Designing a minibinder against a bacterial CMP/dCMP-type deaminase domain-containing protein

The target was a bacterial CMP/dCMP-type deaminase domain-containing protein.

Target sequence: MYLTDSFFMQAAYKQAICAYNQNEVPVGAVIIAPDGAIVAQAYNMVEQTNNPFAHAEMLAIEAAASSIGDWRLQGYSIYVTLEPCALCMQAIIRSRISTLVFATRSLQEGFSLDRYTTFQLYQIPITIREGCGQRQAAELLRKFFRKKRRDGGKQEDIR

Starting binder sequence: MSKSEKNIKIIAKEFKDAAGSPRQALIMFLKFDGFEIDDDISDEEIIKLLKDLFEEHPEHFKFLEKYA

Predicted structure:
């Protein structure tokens, strides 16, 4: 039982609500120092920045590295409300983050769907946990896409 | 004020705006921790569950002091 996950995933979920309120796919992320301090918080900003790489994870990693003055995030943890895609997973690995926790799986673009990504996970010294906040994160995503169908008839891609 | 009471206030303060109220912030924290909770749970039961959790695992929640 990972007792601290509830606090940090709730912080990531708060960021996902910020994305929701900006009409972005509601994904939030936080990066946690080894001492338990939140050093970065970010949410998905793809539409408002016109940047396909402006995922919560990418923005959080950039902000954490800038805040501490080092790109090396050994001992740091990232909490994200949706399973990272392969791109964001590689960014997490490259930044040397030690722990990834995600709330709900991405059925369309999650890193676990790629056979080669799965082989890399078995060889990479990263701890991965899933499921904390799963129901809440999944419901927020479903609510977002229901709203998009009502408001415009077009469905945005999930990341 | 006890450590458990401080922890409860920290969580409520940190998340009340996103959750809509201090009470809903605490309910959401328990749900994220895996408790099966109805939204009509009593305030007394919420506090009891949180105190039991914090008293059983005091070192795991020491990090909350950073958010006091």

Every structure and binding outcome described here was predicted by computation, not measured.

The starting design served as the first reference. The mutant K31E/E36D, altered in helix 2 and the following loop, showed a sharp fall in predicted affinity. Binder K31 had only grazed target Q136, while E36 had formed a salt bridge with target R135. The mutant could not be placed reliably on the target, so the effects of reversing one charge and shortening an acidic side chain could not be traced.

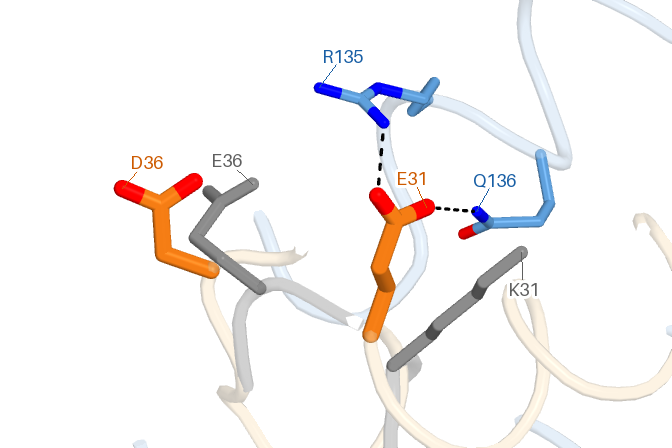
K31E/E36D near target R135 and Q136, with old side chains in gray, new ones in orange and target residues in blue. Each close-up shows one of several predicted models, with close polar atoms joined by dashes; the text goes by what most predictions agree on, which may be fewer bonds.

Pairing E36D with Y67L in helix 4 was predicted to be strongly deleterious. The shorter D36 scarcely reached target R135. Binder Y67 had rested against target F7 and I38 and hydrogen-bonded to the backbone of G36 and I38; leucine, which has no hydroxyl, kept only the F7 contact. Either loss could have contributed.

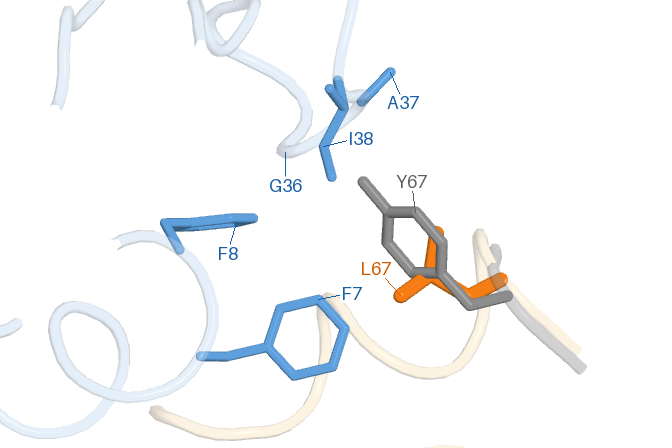
Y67L beside target F7, F8, G36, A37 and I38.

With F32Y/K66N, in helices 2 and 4, the modelled interface deteriorated greatly. Binder F32 had nestled among target S6, M9, Q10, Y13, C132, G133 and Q136, whereas tyrosine lay against only S6 and G133 and hydrogen-bonded to Q136. The uncharged N66 exchanged a salt bridge with target D35 for a bond to its backbone. Contacts along binder helix 1 were also rearranged.

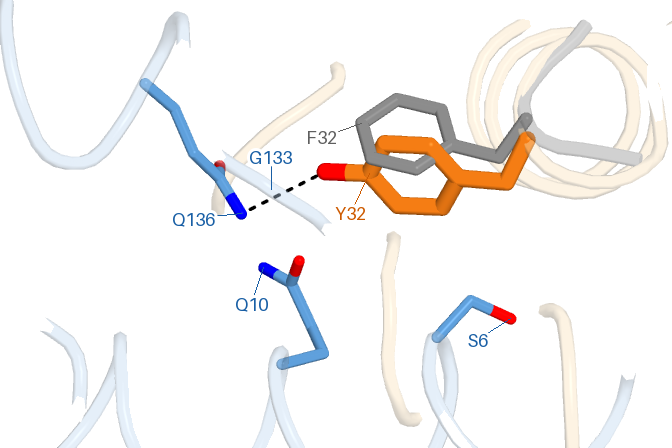
F32Y with target S6, Q10, G133 and Q136, the old binder superimposed on the new pose.

The mutant E14Y/K31R, altered in helices 1 and 2, raised predicted affinity. Binder Y14 lay against target F7, as glutamate had, but lost a backbone hydrogen bond to target K14. R31 remained at the fringe of target Q136, and binder M28 left target Q10. An aromatic ring may suit F7 better than a carboxylate, although the contacts offered no clear explanation. Both replacements were carried forward in the new reference.

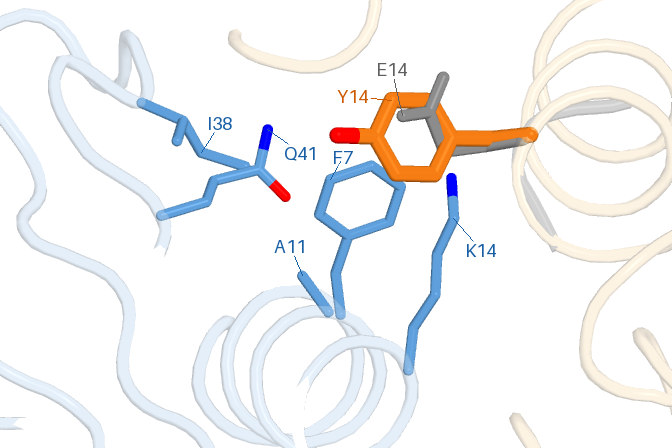
E14Y among target F7, A11, K14, I38 and Q41.

The adjacent helix 2 replacements R31Q/F32I were predicted to be highly deleterious. They removed a positive charge near target Q136 and exchanged the ring lying between the target's first helix and G133 for a smaller, branched group. No dependable binding pose emerged, leaving the responsibility of each replacement unclear.

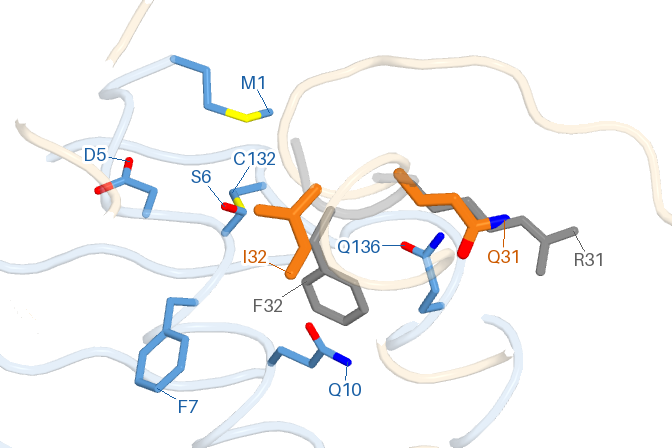
R31Q/F32I overlaid on the earlier pose, with target residues including S6, Q10, C132 and Q136.

For E36Y/H60W, in the loop and helix 4, predicted affinity fell. Binder Y36 still touched target R135 but could not form a salt bridge, and the bulky W60 met target Y2 instead of L3. Other contacts disappeared too, including that of binder M28 with target Q136, suggesting that the disturbance spread beyond the replaced residues.

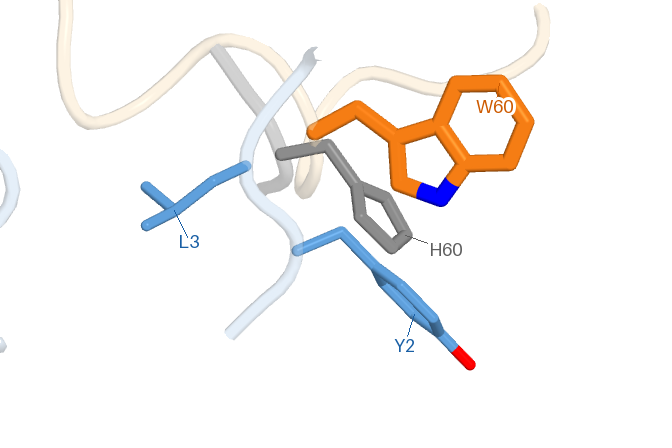
H60W next to target Y2 and L3.

Y14A/K66Y made the modelled interface deteriorate severely. Binder A14 still reached target F7 despite its small size. Y66 lay against target D35, but without the lysine's salt bridge or its contacts with G36 and A37, and binder D33 lost its hydrogen bond to target S6. Lost charge pairing and thinner coverage of F7 were both plausible causes.

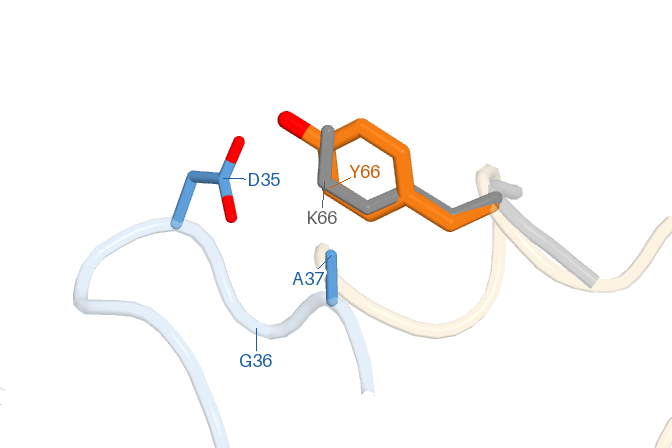
K66Y alongside target D35, G36 and A37.

When F15L in helix 1 was combined with K66E, predicted affinity fell steeply. Binder F15 had covered target F7, Q10 and A11, and K66 had paired with target D35. The mutant had no trustworthy pose to inspect, but leucine would be expected to cover less of the helix, and glutamate to repel the aspartate.

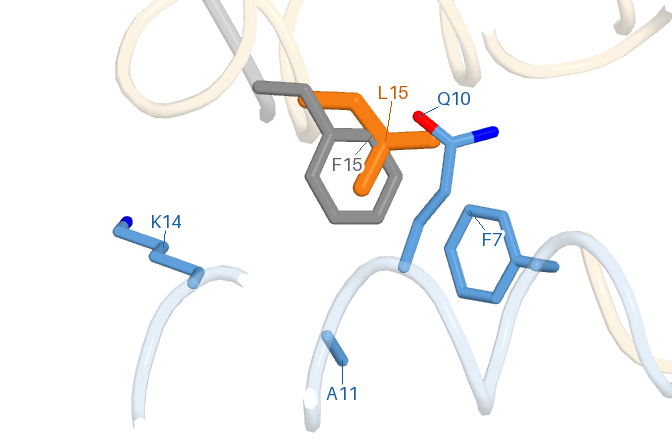
F15L with target F7, Q10, A11 and K14.

Y14F, together with H57N in the loop before helix 4, was predicted to be neutral. Binder F14 kept the contact with target F7 and regained the backbone hydrogen bond to target K14, while N57 touched target L3 as histidine had. Neither the tyrosine hydroxyl nor the histidine ring therefore seemed essential. The reference stayed unchanged.

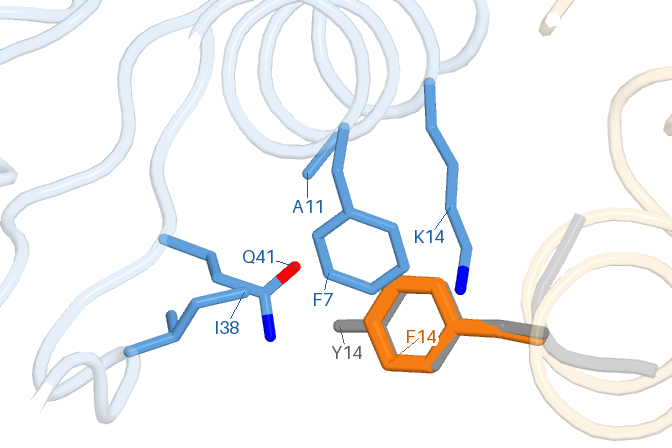
Y14F among target F7, A11, K14, I38 and Q41.

The mutant D33Y/Y67W, with larger side chains in helices 2 and 4, suffered a large fall in predicted affinity. Binder D33 had hydrogen-bonded to target S6, and Y67 to the backbone of target G36 and I38. The new rings may have been unable to reproduce these bonds, but the mutant's placement was too uncertain to tell.

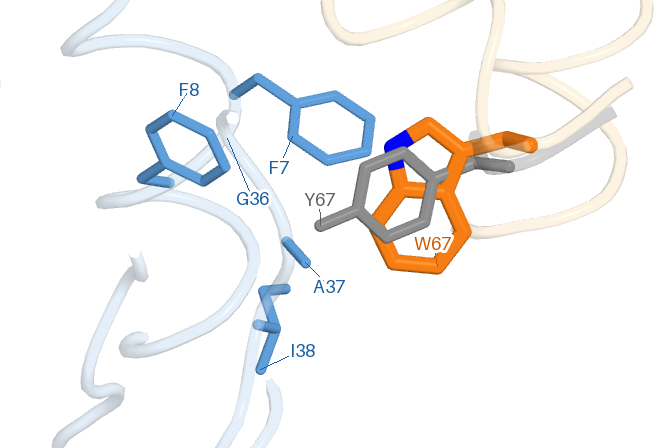
Y67W overlaid on the earlier pose, near target F7, F8, G36, A37 and I38.

With D33Q/E56K, in helices 2 and 3, the modelled interface improved. The longer, neutral Q33 kept the hydrogen bond to target S6 and also reached target L3, touching it and bonding to its backbone. Binder H60 gained a backbone hydrogen bond to target T4, although F29 lost its contacts with target S6 and Q10. Position 56 made no persistent contact before or after, so glutamine seemed the likelier contributor, though an effect of the charge reversal could not be excluded. This mutant became the reference.

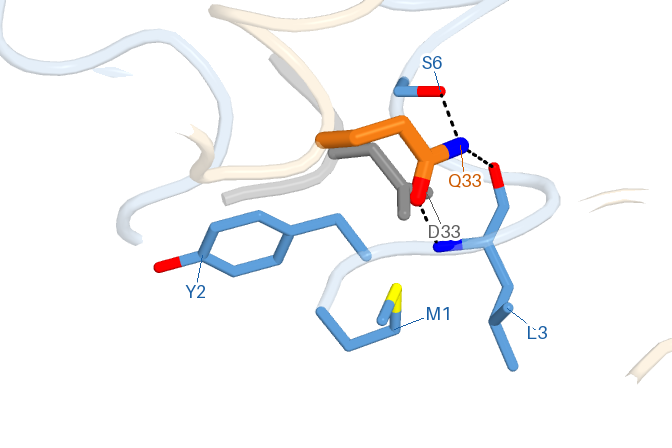
D33Q beside target M1, Y2, L3 and S6.

M28Q/F32Y, both in helix 2, was predicted to be markedly deleterious. Binder M28 had leaned on target Y13 and Q136, whereas the more polar glutamine only brushed Q10 and Q136. This time Y32 retained the phenylalanine's contacts, but binder H60 lost its bond to target T4. The cost may have come from lost methionine packing, from accommodating the hydroxyl, or from both.

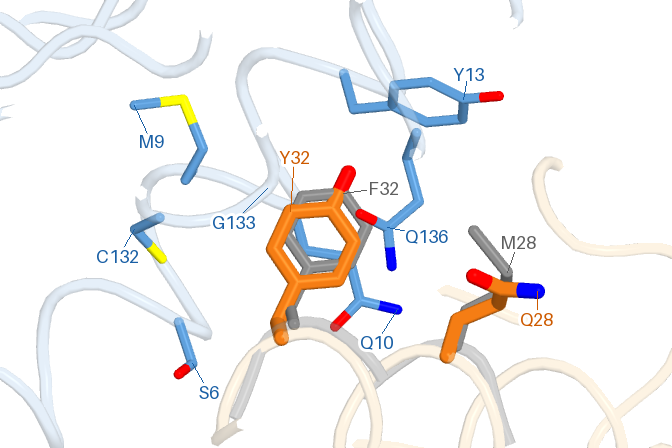
M28Q/F32Y with target S6, M9, Q10, Y13, C132, G133 and Q136.

Introducing F29Q/G34F into helix 2 and the adjoining loop lowered predicted affinity. Binder Q29 gave up the ring's contact with target F7 for hydrogen bonds to S6 and Q10, and F34 gained contacts with target M1, G131 and C132. Meanwhile, binder Q33 no longer packed against target L3, and H60 lost its bond to target T4. The added contacts apparently did not compensate for these losses.

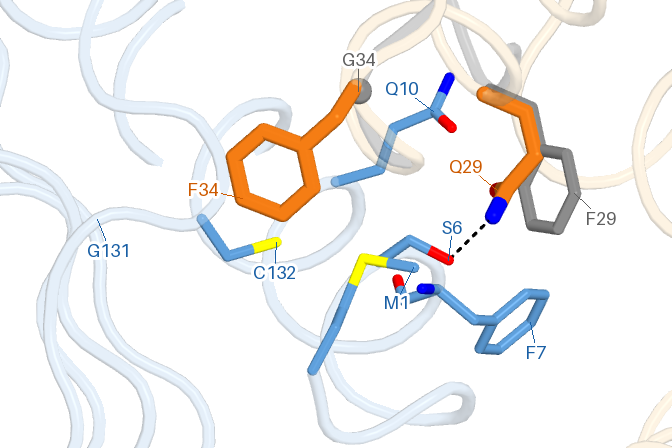
F29Q/G34F near target M1, S6, F7, Q10, G131 and C132.

In the mutant Q33Y/H60S, the modelled interface deteriorated sharply. Both new residues still touched target L3. However, tyrosine lacked the glutamine's side-chain hydrogen bonds to target L3 and S6, bonding to S6 only through its backbone, and S60 lacked the bond to target T4. Packing alone seemed a poor substitute for this polar network.

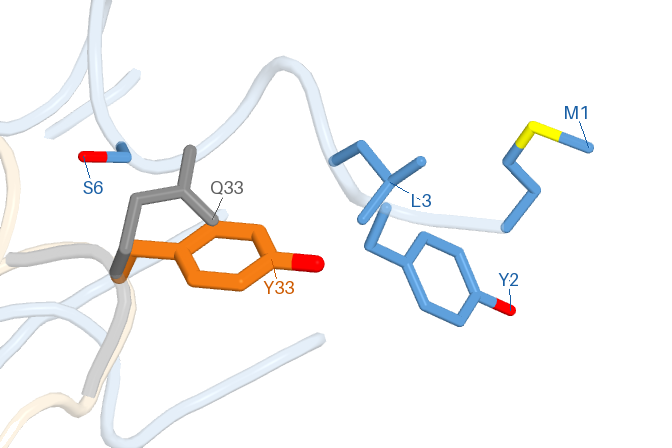
Q33Y beside target M1, Y2, L3 and S6.

F32D/F61P, in helices 2 and 4, caused predicted affinity to fall a long way. Binder D32 hydrogen-bonded to target S6 and touched C132 but abandoned most of the ring's contacts, while P61 lost touch with target L3. The binder shifted, separating its A18 from target K14. A charge at a packing site and a proline within a helix could each have been disruptive.

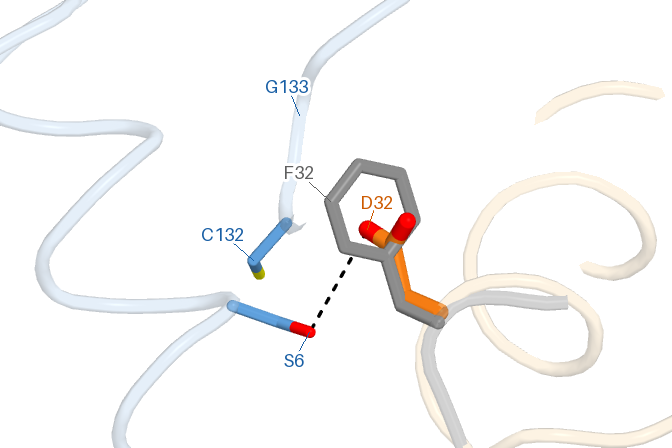
F32D with target S6, C132 and G133, the old binder superimposed on the new pose.

F32I/H60L left predicted affinity essentially unchanged, and the reference was retained. Binder I32 preserved the phenylalanine's contacts except with target Y13. L60 only skimmed target L3 and T4, while binder M28 and F29 regained packing against target Q10 and S6, respectively. Position 32 thus appeared not to require a ring in this setting, hinting that the earlier R31Q/F32I result reflected R31Q or the different background.

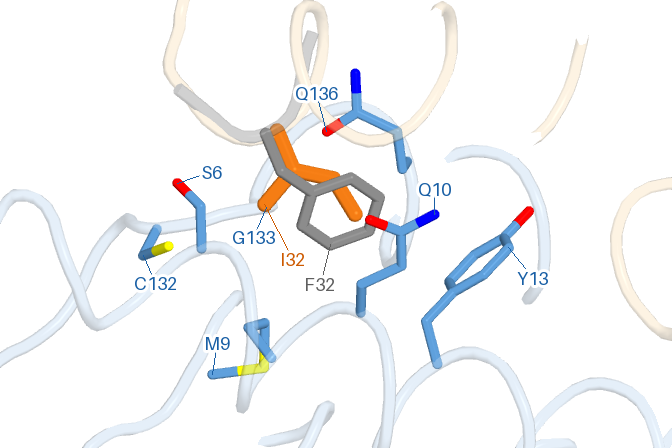
F32I among target S6, M9, Q10, Y13, C132, G133 and Q136.

The replacements I11Q/Y67R, in helices 1 and 4, were predicted to be severely deleterious. Both original residues had lain against target F7, and Y67 had also held the target loop at G36 and I38. No credible pose was obtained, but polar and charged side chains were probably poor partners for this hydrophobic patch.

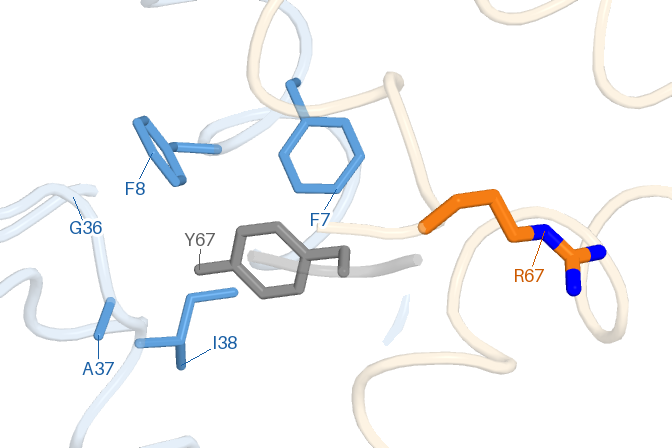
Y67R overlaid on the earlier pose, near target F7, F8, G36, A37 and I38.

The best design overall carried E14Y/K31R/D33Q/E56K. Its interface was modelled with confidence, and its predicted affinity was far above that of the starting design.

Final binder sequence: MSKSEKNIKIIAKYFKDAAGSPRQALIMFLRFQGFEIDDDISDEEIIKLLKDLFEKHPEHFKFLEKYA

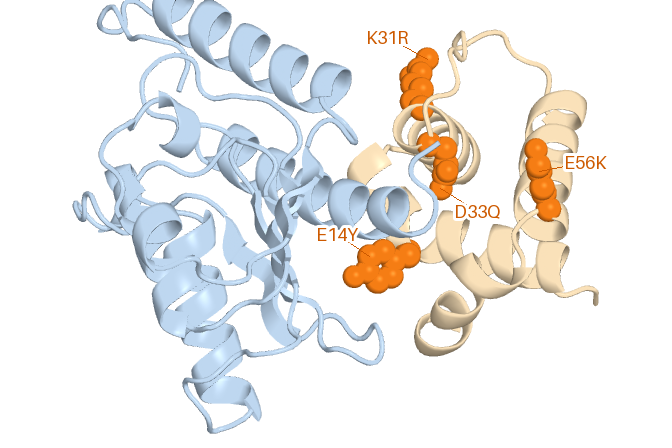
The final complex, with the target in pale blue, the binder in pale orange and the side chains of E14Y/K31R/D33Q/E56K as orange spheres.

Because replacements came in pairs, preferences at single positions remained inferences. The predictions favored a hydrophobic cluster around target F7, supplied by binder I11, Y14, F15, F29, F63, L64 and Y67, with phenylalanine also acceptable at position 14. Between the target's first helix and its G133 and Q136, they favored a nonpolar residue at binder position 32, phenylalanine or in one setting isoleucine, supported by M28.

Around this core, the predictions favored specific polar partners: binder Q33 for target S6 and the L3 backbone, K66 for target D35, and Y67 for the backbone of target G36 and I38. Binder H57, H60 and F61 covered target L3, with some latitude at the two histidines, and a positive charge at binder position 31 seemed worth keeping despite its marginal contact. The changes to avoid, by these predictions, were polar replacements at binder positions 11, 28 and 29, a smaller residue at 15, tyrosine or aspartate at 32, tyrosine at 33, proline at 61, and loss of K66 or Y67.